Side-chain swaps in a minibinder against a Bacteroidota DUF2271 protein

A methionine set among lysines and arginines marks the binding site on the target, a DUF2271 domain-containing protein from Bacteroidota. The binder is a 68-residue minibinder. All structures and outcomes described here are computed, and none has been measured.

Target sequence: MKKSIQLLAYSFFMLLFAQLSFGQTTKYKTMIQMQHYTGKEAYIIISLIDPKGNYEKTLGVLGPDKEWYNTLVEWEKFRVKKKENLNAITGASVAGGARATRVIEFDTAKLNKGYTLRFESAVETQKYHVKDAEVPLTTAALSNKAGVNGKGYIKLVRFIKVQ

Starting binder sequence: QSDDDEDDEADLQDALRYLEDVLRADENGGDEDVVVKPTSKNDNDEIWDAAFEKIEEALQALRAARQQ

Here is the predicted structure of the unmutated complex.
């Protein structure tokens, strides 16, 4: 009788502890500096890439109009297949020479586990840079104040830990 | 002053505006996007590296104050 009550208490604490572990996330301000290119505003996608190189989750969408998502060909394939709800993470596109800040949020357990942050960029009627910047999802890379240089429409990406 | 000096002044003003907007967005819930369009054709790395460090310092101080 007393042992059964202790087992129920342990089970309850384990369920409570497991529930407290759900949704533990890490947030970073992502600071994006654009090249001084001429043209329309860039659409930028920030994606979580798994250790095998596959899209896992969209973390941010800098581009409000879905009619232009087909310019981001590789990401659009993932978005349509996964049917992600992007409303809470979608915002304005970014002009050439502009600077933008976007908060990204991801599962803390994925830090230092071989994941990658991929920044894609596209400008209507111009180019698509599927790997404009890629940043290892590591504590070291995300704390590096020098940031990561882009290869396309992005000049530099830097990170500031929020939480 | 030369054109270089005017470009550096514009970079500084853009950087100050960016810092203010980032801090304001952080106070207003933290998740709002910030976009600052340039008034300078130049990107003086020293000015913008310093701006980044000041933004980071200010955000950390602001969060420390919120936590007591």
């Amino acid at each position: 009788m007393k042992k059964s009550i202790q087992l129920l208490a342990y089970s309850f604490f384990m369920l409570l502890f497991a529930q407290l572990s759900f949704g533990q996330t890490t947030k970073y301000k992502t600071m994006i500096q654009m090249q001084h290119y001429t043209g329309k505003e860039a659409y930028i996608i920030i994606s979580l890439i798994d250790p095998k190189g596959n899209y896992e989750k969209t973390l941010g969408v800098l581009g409000p109009d879905k009619e232009w998502y087909n310019t981001l060909v590789e990401w659009e394939k993932f978005r349509v297949k996964k049917k992600e709800n992007l409303n809470a993470i979608t915002g304005a596109s970014v002009a050439g020479g502009a600077r933008a800040t976007r908060v990204i949020e991801f599962d803390t357990a994925k830090l230092n586990k071989g994941y990658t942050l991929r920044f894609e960029s596209a400008v209507e009627t111009q180019k698509y840079h599927v790997k404009d910047a890629e940043v290892p999802l590591t504590t070291a890379a995300l704390s590096n104040k020098a940031g990561v240089n882009g290869k396309g429409y992005i000049k530099l990406v830097r990170f500031i830990k929020v939480q | 002053q030369s054109d270089d000096d005017e470009d550096d002044e514009a970079d500084l003003q853009d950087a100050l505006r960016y810092l203010e907007d980032v801090l304001r967005a952080d106070e207003n819930g933290g998740d709002e996007d910030v976009v600052v369009k340039p008034t300078s054709k130049n990107d003086n790395d020293e000015i913008w590296d310093a701006a980044f460090e000041k933004i980071e310092e200010a955000l950390q101080a602001l969060r420390a104050a919120r936590q007591q």

In the starting model, binder Tyr18 on the first helix and Phe52 and Ile55 on the second gather around target Met31. A short binder strand pairs with the target backbone at Arg99 and Thr101, while acidic binder side chains meet the surrounding positive charges. Each mutant is made from the best binder so far, called the template.

Mutant 1, with tryptophan in place of Ser40 and leucine in place of Phe52, scores far below the template. Loop residue Ser40 only grazes target His36, whereas Phe52 lies against target Met31, Lys145, Arg158 and Ile160. Leucine may fill that space poorly, but no reliable complex emerges, and either swap could be responsible.

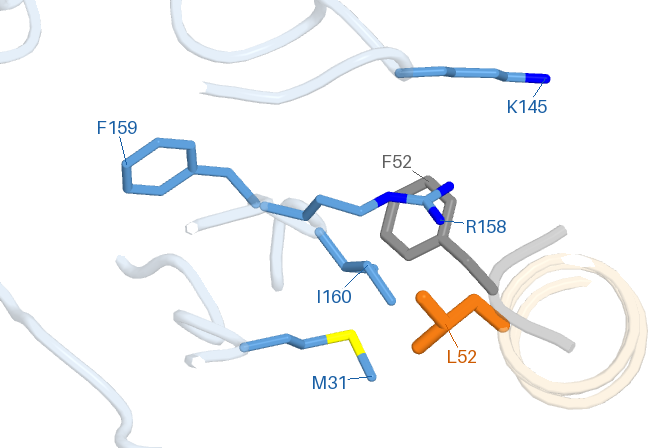
Leucine in place of Phe52 near target Met31, Arg158 and Ile160, with the old side chain gray, the new one orange and target residues blue. Throughout, dashed lines are the polar contacts of just the one model drawn; only those that persist from model to model count as bonds in the text.

Mutant 2 has aspartate in place of Val35, tryptophan in place of Lys37 and glutamate in place of Phe52, and is strongly disfavored by the calculation. Val35 and Lys37 make only glancing contact in the template. Putting a charge beside target Met31 may be costly, as may losing a strand-favoring valine, but the mutant's placement is too uncertain to tell.

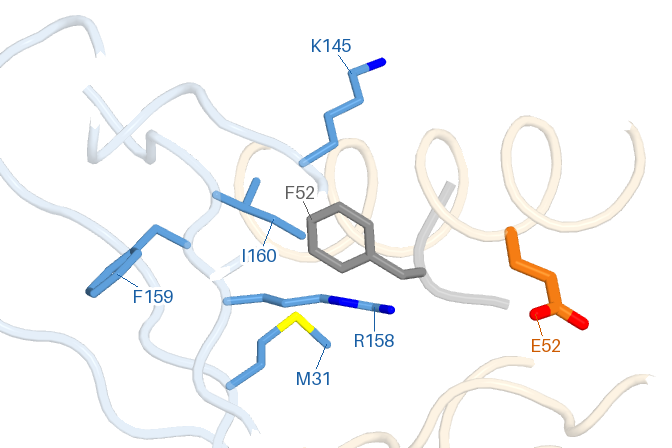
Glutamate in place of Phe52, overlaid on the template's pose near target Met31, Arg158 and Ile160.

With histidine in place of Tyr18 and glutamate in place of Lys41, mutant 3 underperforms in silico. Histidine keeps the contact with target Arg99 and the hydrogen bond to Thr101, but loses tyrosine's hold on Met31 and Ala100. Binder position 41 stays peripheral, so the smaller ring is the likelier cause.

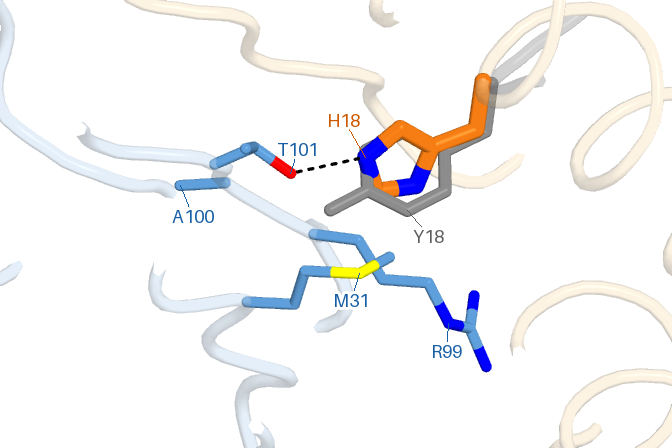
Histidine in place of Tyr18, with target Met31, Arg99, Ala100 and Thr101.

Mutant 4 carries aspartate in place of Val34, isoleucine in place of Lys41 and serine in place of Asp49, a set predicted to impair binding severely. In the template, Val34 pairs with the backbone of target Thr101 and Asp49 forms a salt bridge with target Arg158. Aspartate suits strands poorly and serine lacks the charge, which may explain why no dependable pose is found.

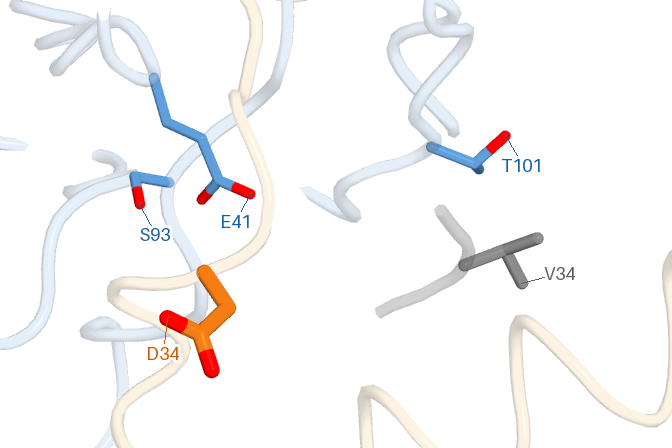
Aspartate in place of Val34, overlaid on the template's pose with target Glu41, Ser93 and Thr101.

Serine in place of both Asp33 and Val35, with glycine in place of Phe52, leaves mutant 5 scoring far below the template. The swaps remove the acid that pairs with target Arg102 and the ring that covers target Met31, and glycine may also loosen the helix. The binder cannot be placed with confidence.

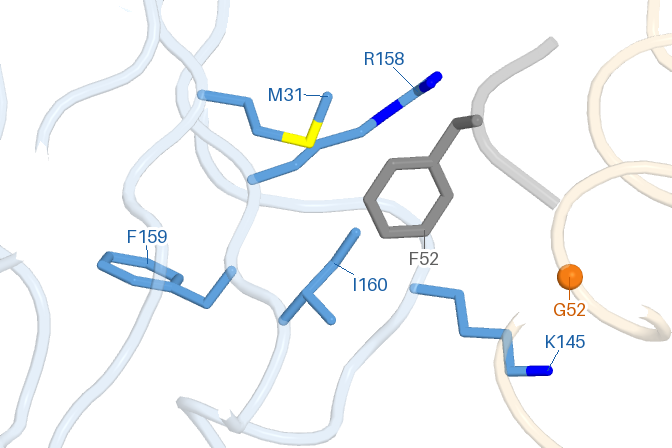
Glycine in place of Phe52, overlaid on the template's pose near target Met31, Arg158 and Ile160.

Mutant 6, with glutamate in place of Gly30 and tyrosine in place of Asp43, is disfavored by the calculation. Loop residue Asp43 hydrogen-bonds to target Gln33 and His36 and forms salt bridges with Arg99 and Lys155. Tyrosine fits into the same area and bonds to the target backbone at Met34 and Gly97, but this apparently does not repay the lost charge pairing. Binder position 30 remains marginal.

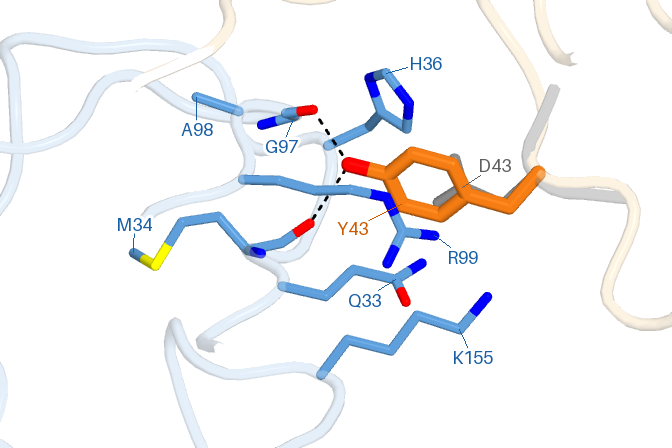
Tyrosine in place of Asp43, among target Gln33, His36, Gly97, Arg99 and Lys155.

Mutant 7 combines phenylalanine in place of Asp26, alanine in place of Val35 and lysine in place of Trp48, and underperforms badly in silico. In the template, Asp26 pairs with target Lys29 and Trp48 rests on target Arg99. Removing an acid and adding a base probably suits this positive surface poorly, though there is no trustworthy complex to inspect.

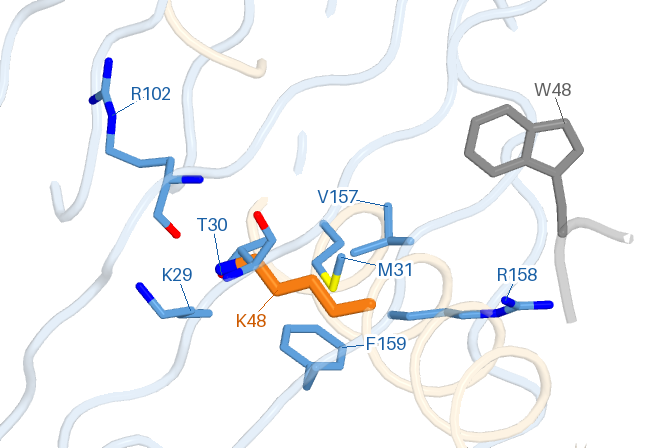
Lysine in place of Trp48, overlaid on the template's pose with target Lys29, Met31, Arg102 and Arg158.

In mutant 8, methionine in place of Tyr18, aspartate in place of Val35 and phenylalanine in place of Arg63 are predicted to impair binding greatly. The new side chains cannot make the hydrogen bonds from Tyr18 to target Ala100 and Thr101, or from Arg63 to target Val162. The pose is unresolved, and no single swap can be blamed.

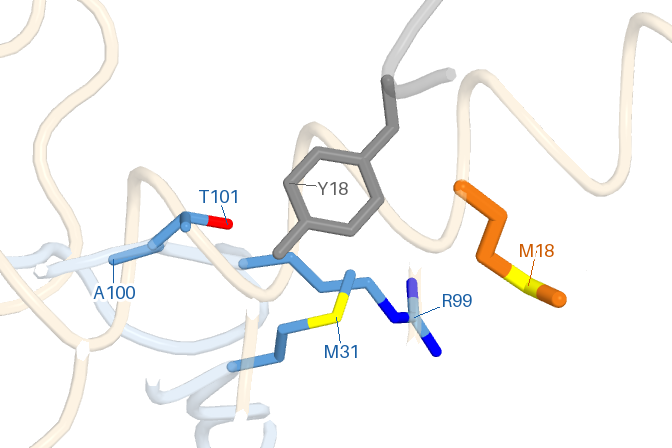
Methionine in place of Tyr18, overlaid on the template's pose near target Met31, Arg99 and Thr101.

Mutant 9 has glutamine in place of Asp26, aspartate in place of Val35 and histidine in place of Pro38, and scores far below the template. It gives up the charge facing target Lys29 and a rigid loop residue nestled against target His36, Gly97 and Ala98. Either loss, or a weakened strand, could account for the lack of a credible pose.

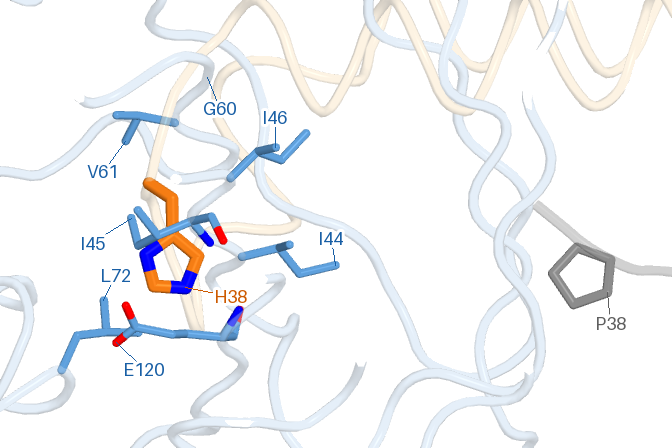
Histidine in place of Pro38, overlaid on the template's pose with target Ile44, Ile45, Ile46 and Val61.

Tryptophan in place of Tyr18 and glutamate in place of Phe52 make mutant 10 underperform in silico. Tryptophan covers much the same surface as tyrosine but without its hydrogen bonds. Glutamate gains salt bridges to target Arg99 and Arg158 while losing contact with Lys145 and Ile160, and binder Asp26 parts from target Lys29. Since a pose survives here, Glu52 alone may not explain the larger drop in mutant 2.

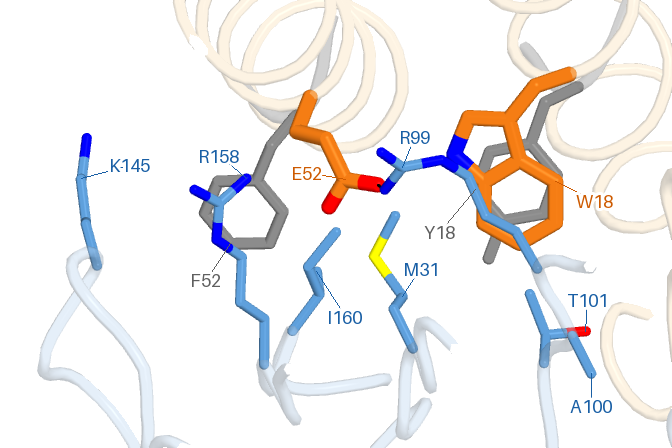
Tryptophan in place of Tyr18 and glutamate in place of Phe52, with target Met31, Arg99, Thr101 and Arg158.

Mutant 11, with alanine in place of Asp7, threonine in place of Ser40 and glycine in place of Lys41, scores about level with the template. Position 7 has no lasting contact with the target, and both loop positions merely skim target His36 before and after. Binder Asp43 gains packing against that histidine, to no evident benefit. The template stays as it is.

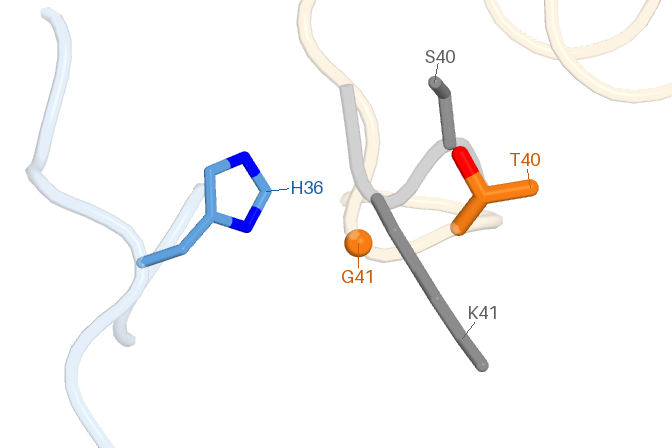
Threonine in place of Ser40 and glycine in place of Lys41, beside target His36.

Mutant 12 brings tyrosine in place of Gly30, glutamate in place of Trp48 and valine in place of Ile55, and the calculation disfavors it heavily. The broad ring lying on target Arg99 is gone, and the side chain reaching target Met31 is shorter. Lost packing is a plausible cause, as is strain in a loop deprived of glycine, but no convincing complex is available to decide.

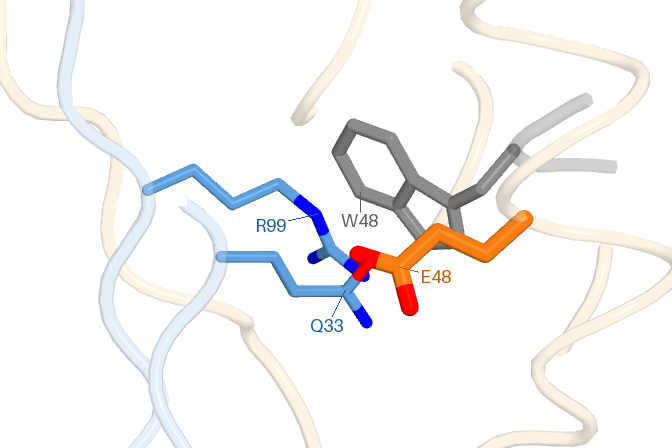
Glutamate in place of Trp48, overlaid on the template's pose near target Gln33 and Arg99.

Mutant 13, with glutamate in place of Lys37 and valine in place of Asn42, outperforms the template in silico. The contacts do not explain this: Glu37 sits near the like-charged target Glu41, and position 42 still only brushes target His36. A more negative binder may suit the basic site overall. Both loop swaps pass into the new template.

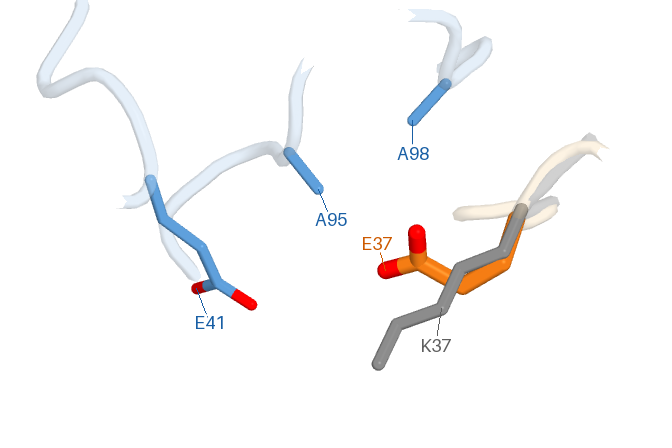
Glutamate in place of Lys37, with target Glu41, Ala95 and Ala98.

Methionine in place of Tyr18, glutamine in place of Gly30 and tryptophan in place of Phe52 leave predicted binding about unchanged in mutant 14. Met18 and Trp52 both still cover target Met31, although the tyrosine's hydrogen bonds disappear, binder Ile55 leaves Met31, and binder positions 26 and 30 release target Lys29. The larger ring may compensate. Methionine's acceptance here suggests that the other swaps contribute to the drop in mutant 8. These swaps are not kept.

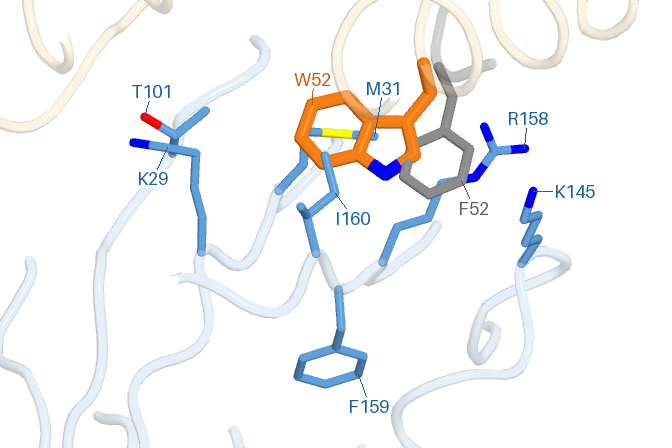
Tryptophan in place of Phe52, with target Met31, Lys145, Arg158 and Ile160.

Mutant 15 has alanine in place of Asp31, asparagine in place of Asp33 and glutamate in place of Leu59, and scores below the template. Salt bridges to target Lys27 and Arg102 vanish, though Asn33 hydrogen-bonds to the latter. Glu59 retains leucine's contacts with target Lys29 and Ile160 and adds a salt bridge to Lys29, seemingly too little to offset the losses.

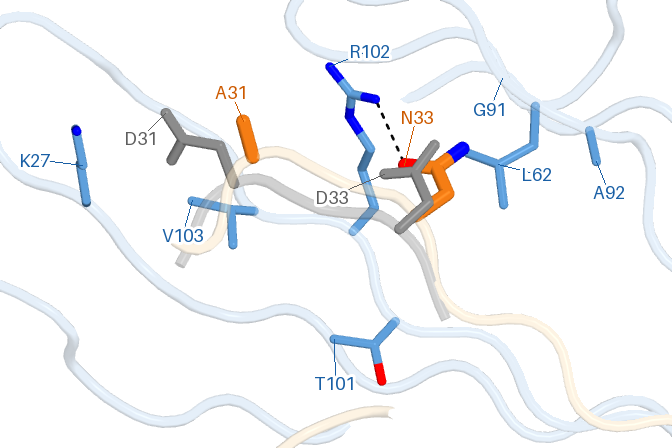
Asparagine in place of Asp33 and alanine in place of Asp31, near target Lys27, Gly91 and Arg102.

In mutant 16, leucine in place of Asp21, proline in place of Lys41 and alanine in place of Lys54 are predicted to improve binding. Helix positions 21 and 54 make no persistent target contact, position 41 stays at the fringe of target His36, and binder Asp43 gains packing against target Lys155. The benefit may be indirect, through steadier helices, a stiffer loop or less positive charge. All three swaps are kept.

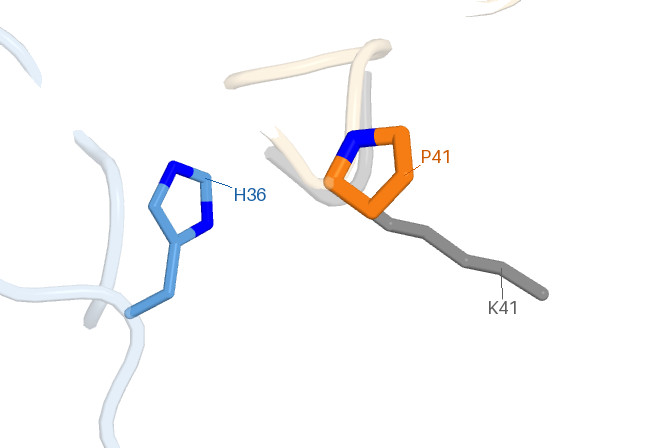
Proline in place of Lys41, beside target His36.

Mutant 16 is the best design overall, scoring above the start with a confidently predicted interface. It differs from the start by Leu21, Glu37, Pro41, Val42 and Ala54, all outside the main contacts.

Final binder sequence: QSDDDEDDEADLQDALRYLELVLRADENGGDEDVVVEPTSPVDNDEIWDAAFEAIEEALQALRAARQQ

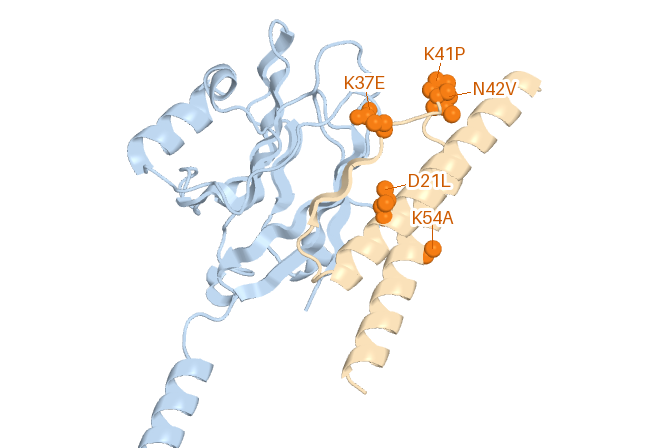
The final complex, with the target pale blue, the binder pale orange and side chains that differ from the start as orange spheres.

The predictions favor a binder that covers target Met31 and Ile160 with bulky, largely nonpolar side chains, here Tyr18, Phe52, Ile55 and Leu59. Methionine at 18 and tryptophan at 52 are tolerated in one combination. The favored designs also keep Trp48 on target Arg99, Pro38 against target His36, and valines at 34 to 36 in the pairing strand. Binder Val35 rests on target Val94 in the final model, and every mutant replacing it scores far lower, though always alongside other swaps.

Around this core, the predictions favor acids at binder positions 26, 31, 33, 43 and 49, facing target Lys29, Lys27, Arg102, Arg99 with Lys155, and Arg158, respectively. They disfavor combinations that shrink or charge position 52, put a charge at 48, place aspartate among the strand valines, or neutralize the acids at 31, 33 or 43. Because every mutant carries several swaps, these preferences for individual positions remain inferences.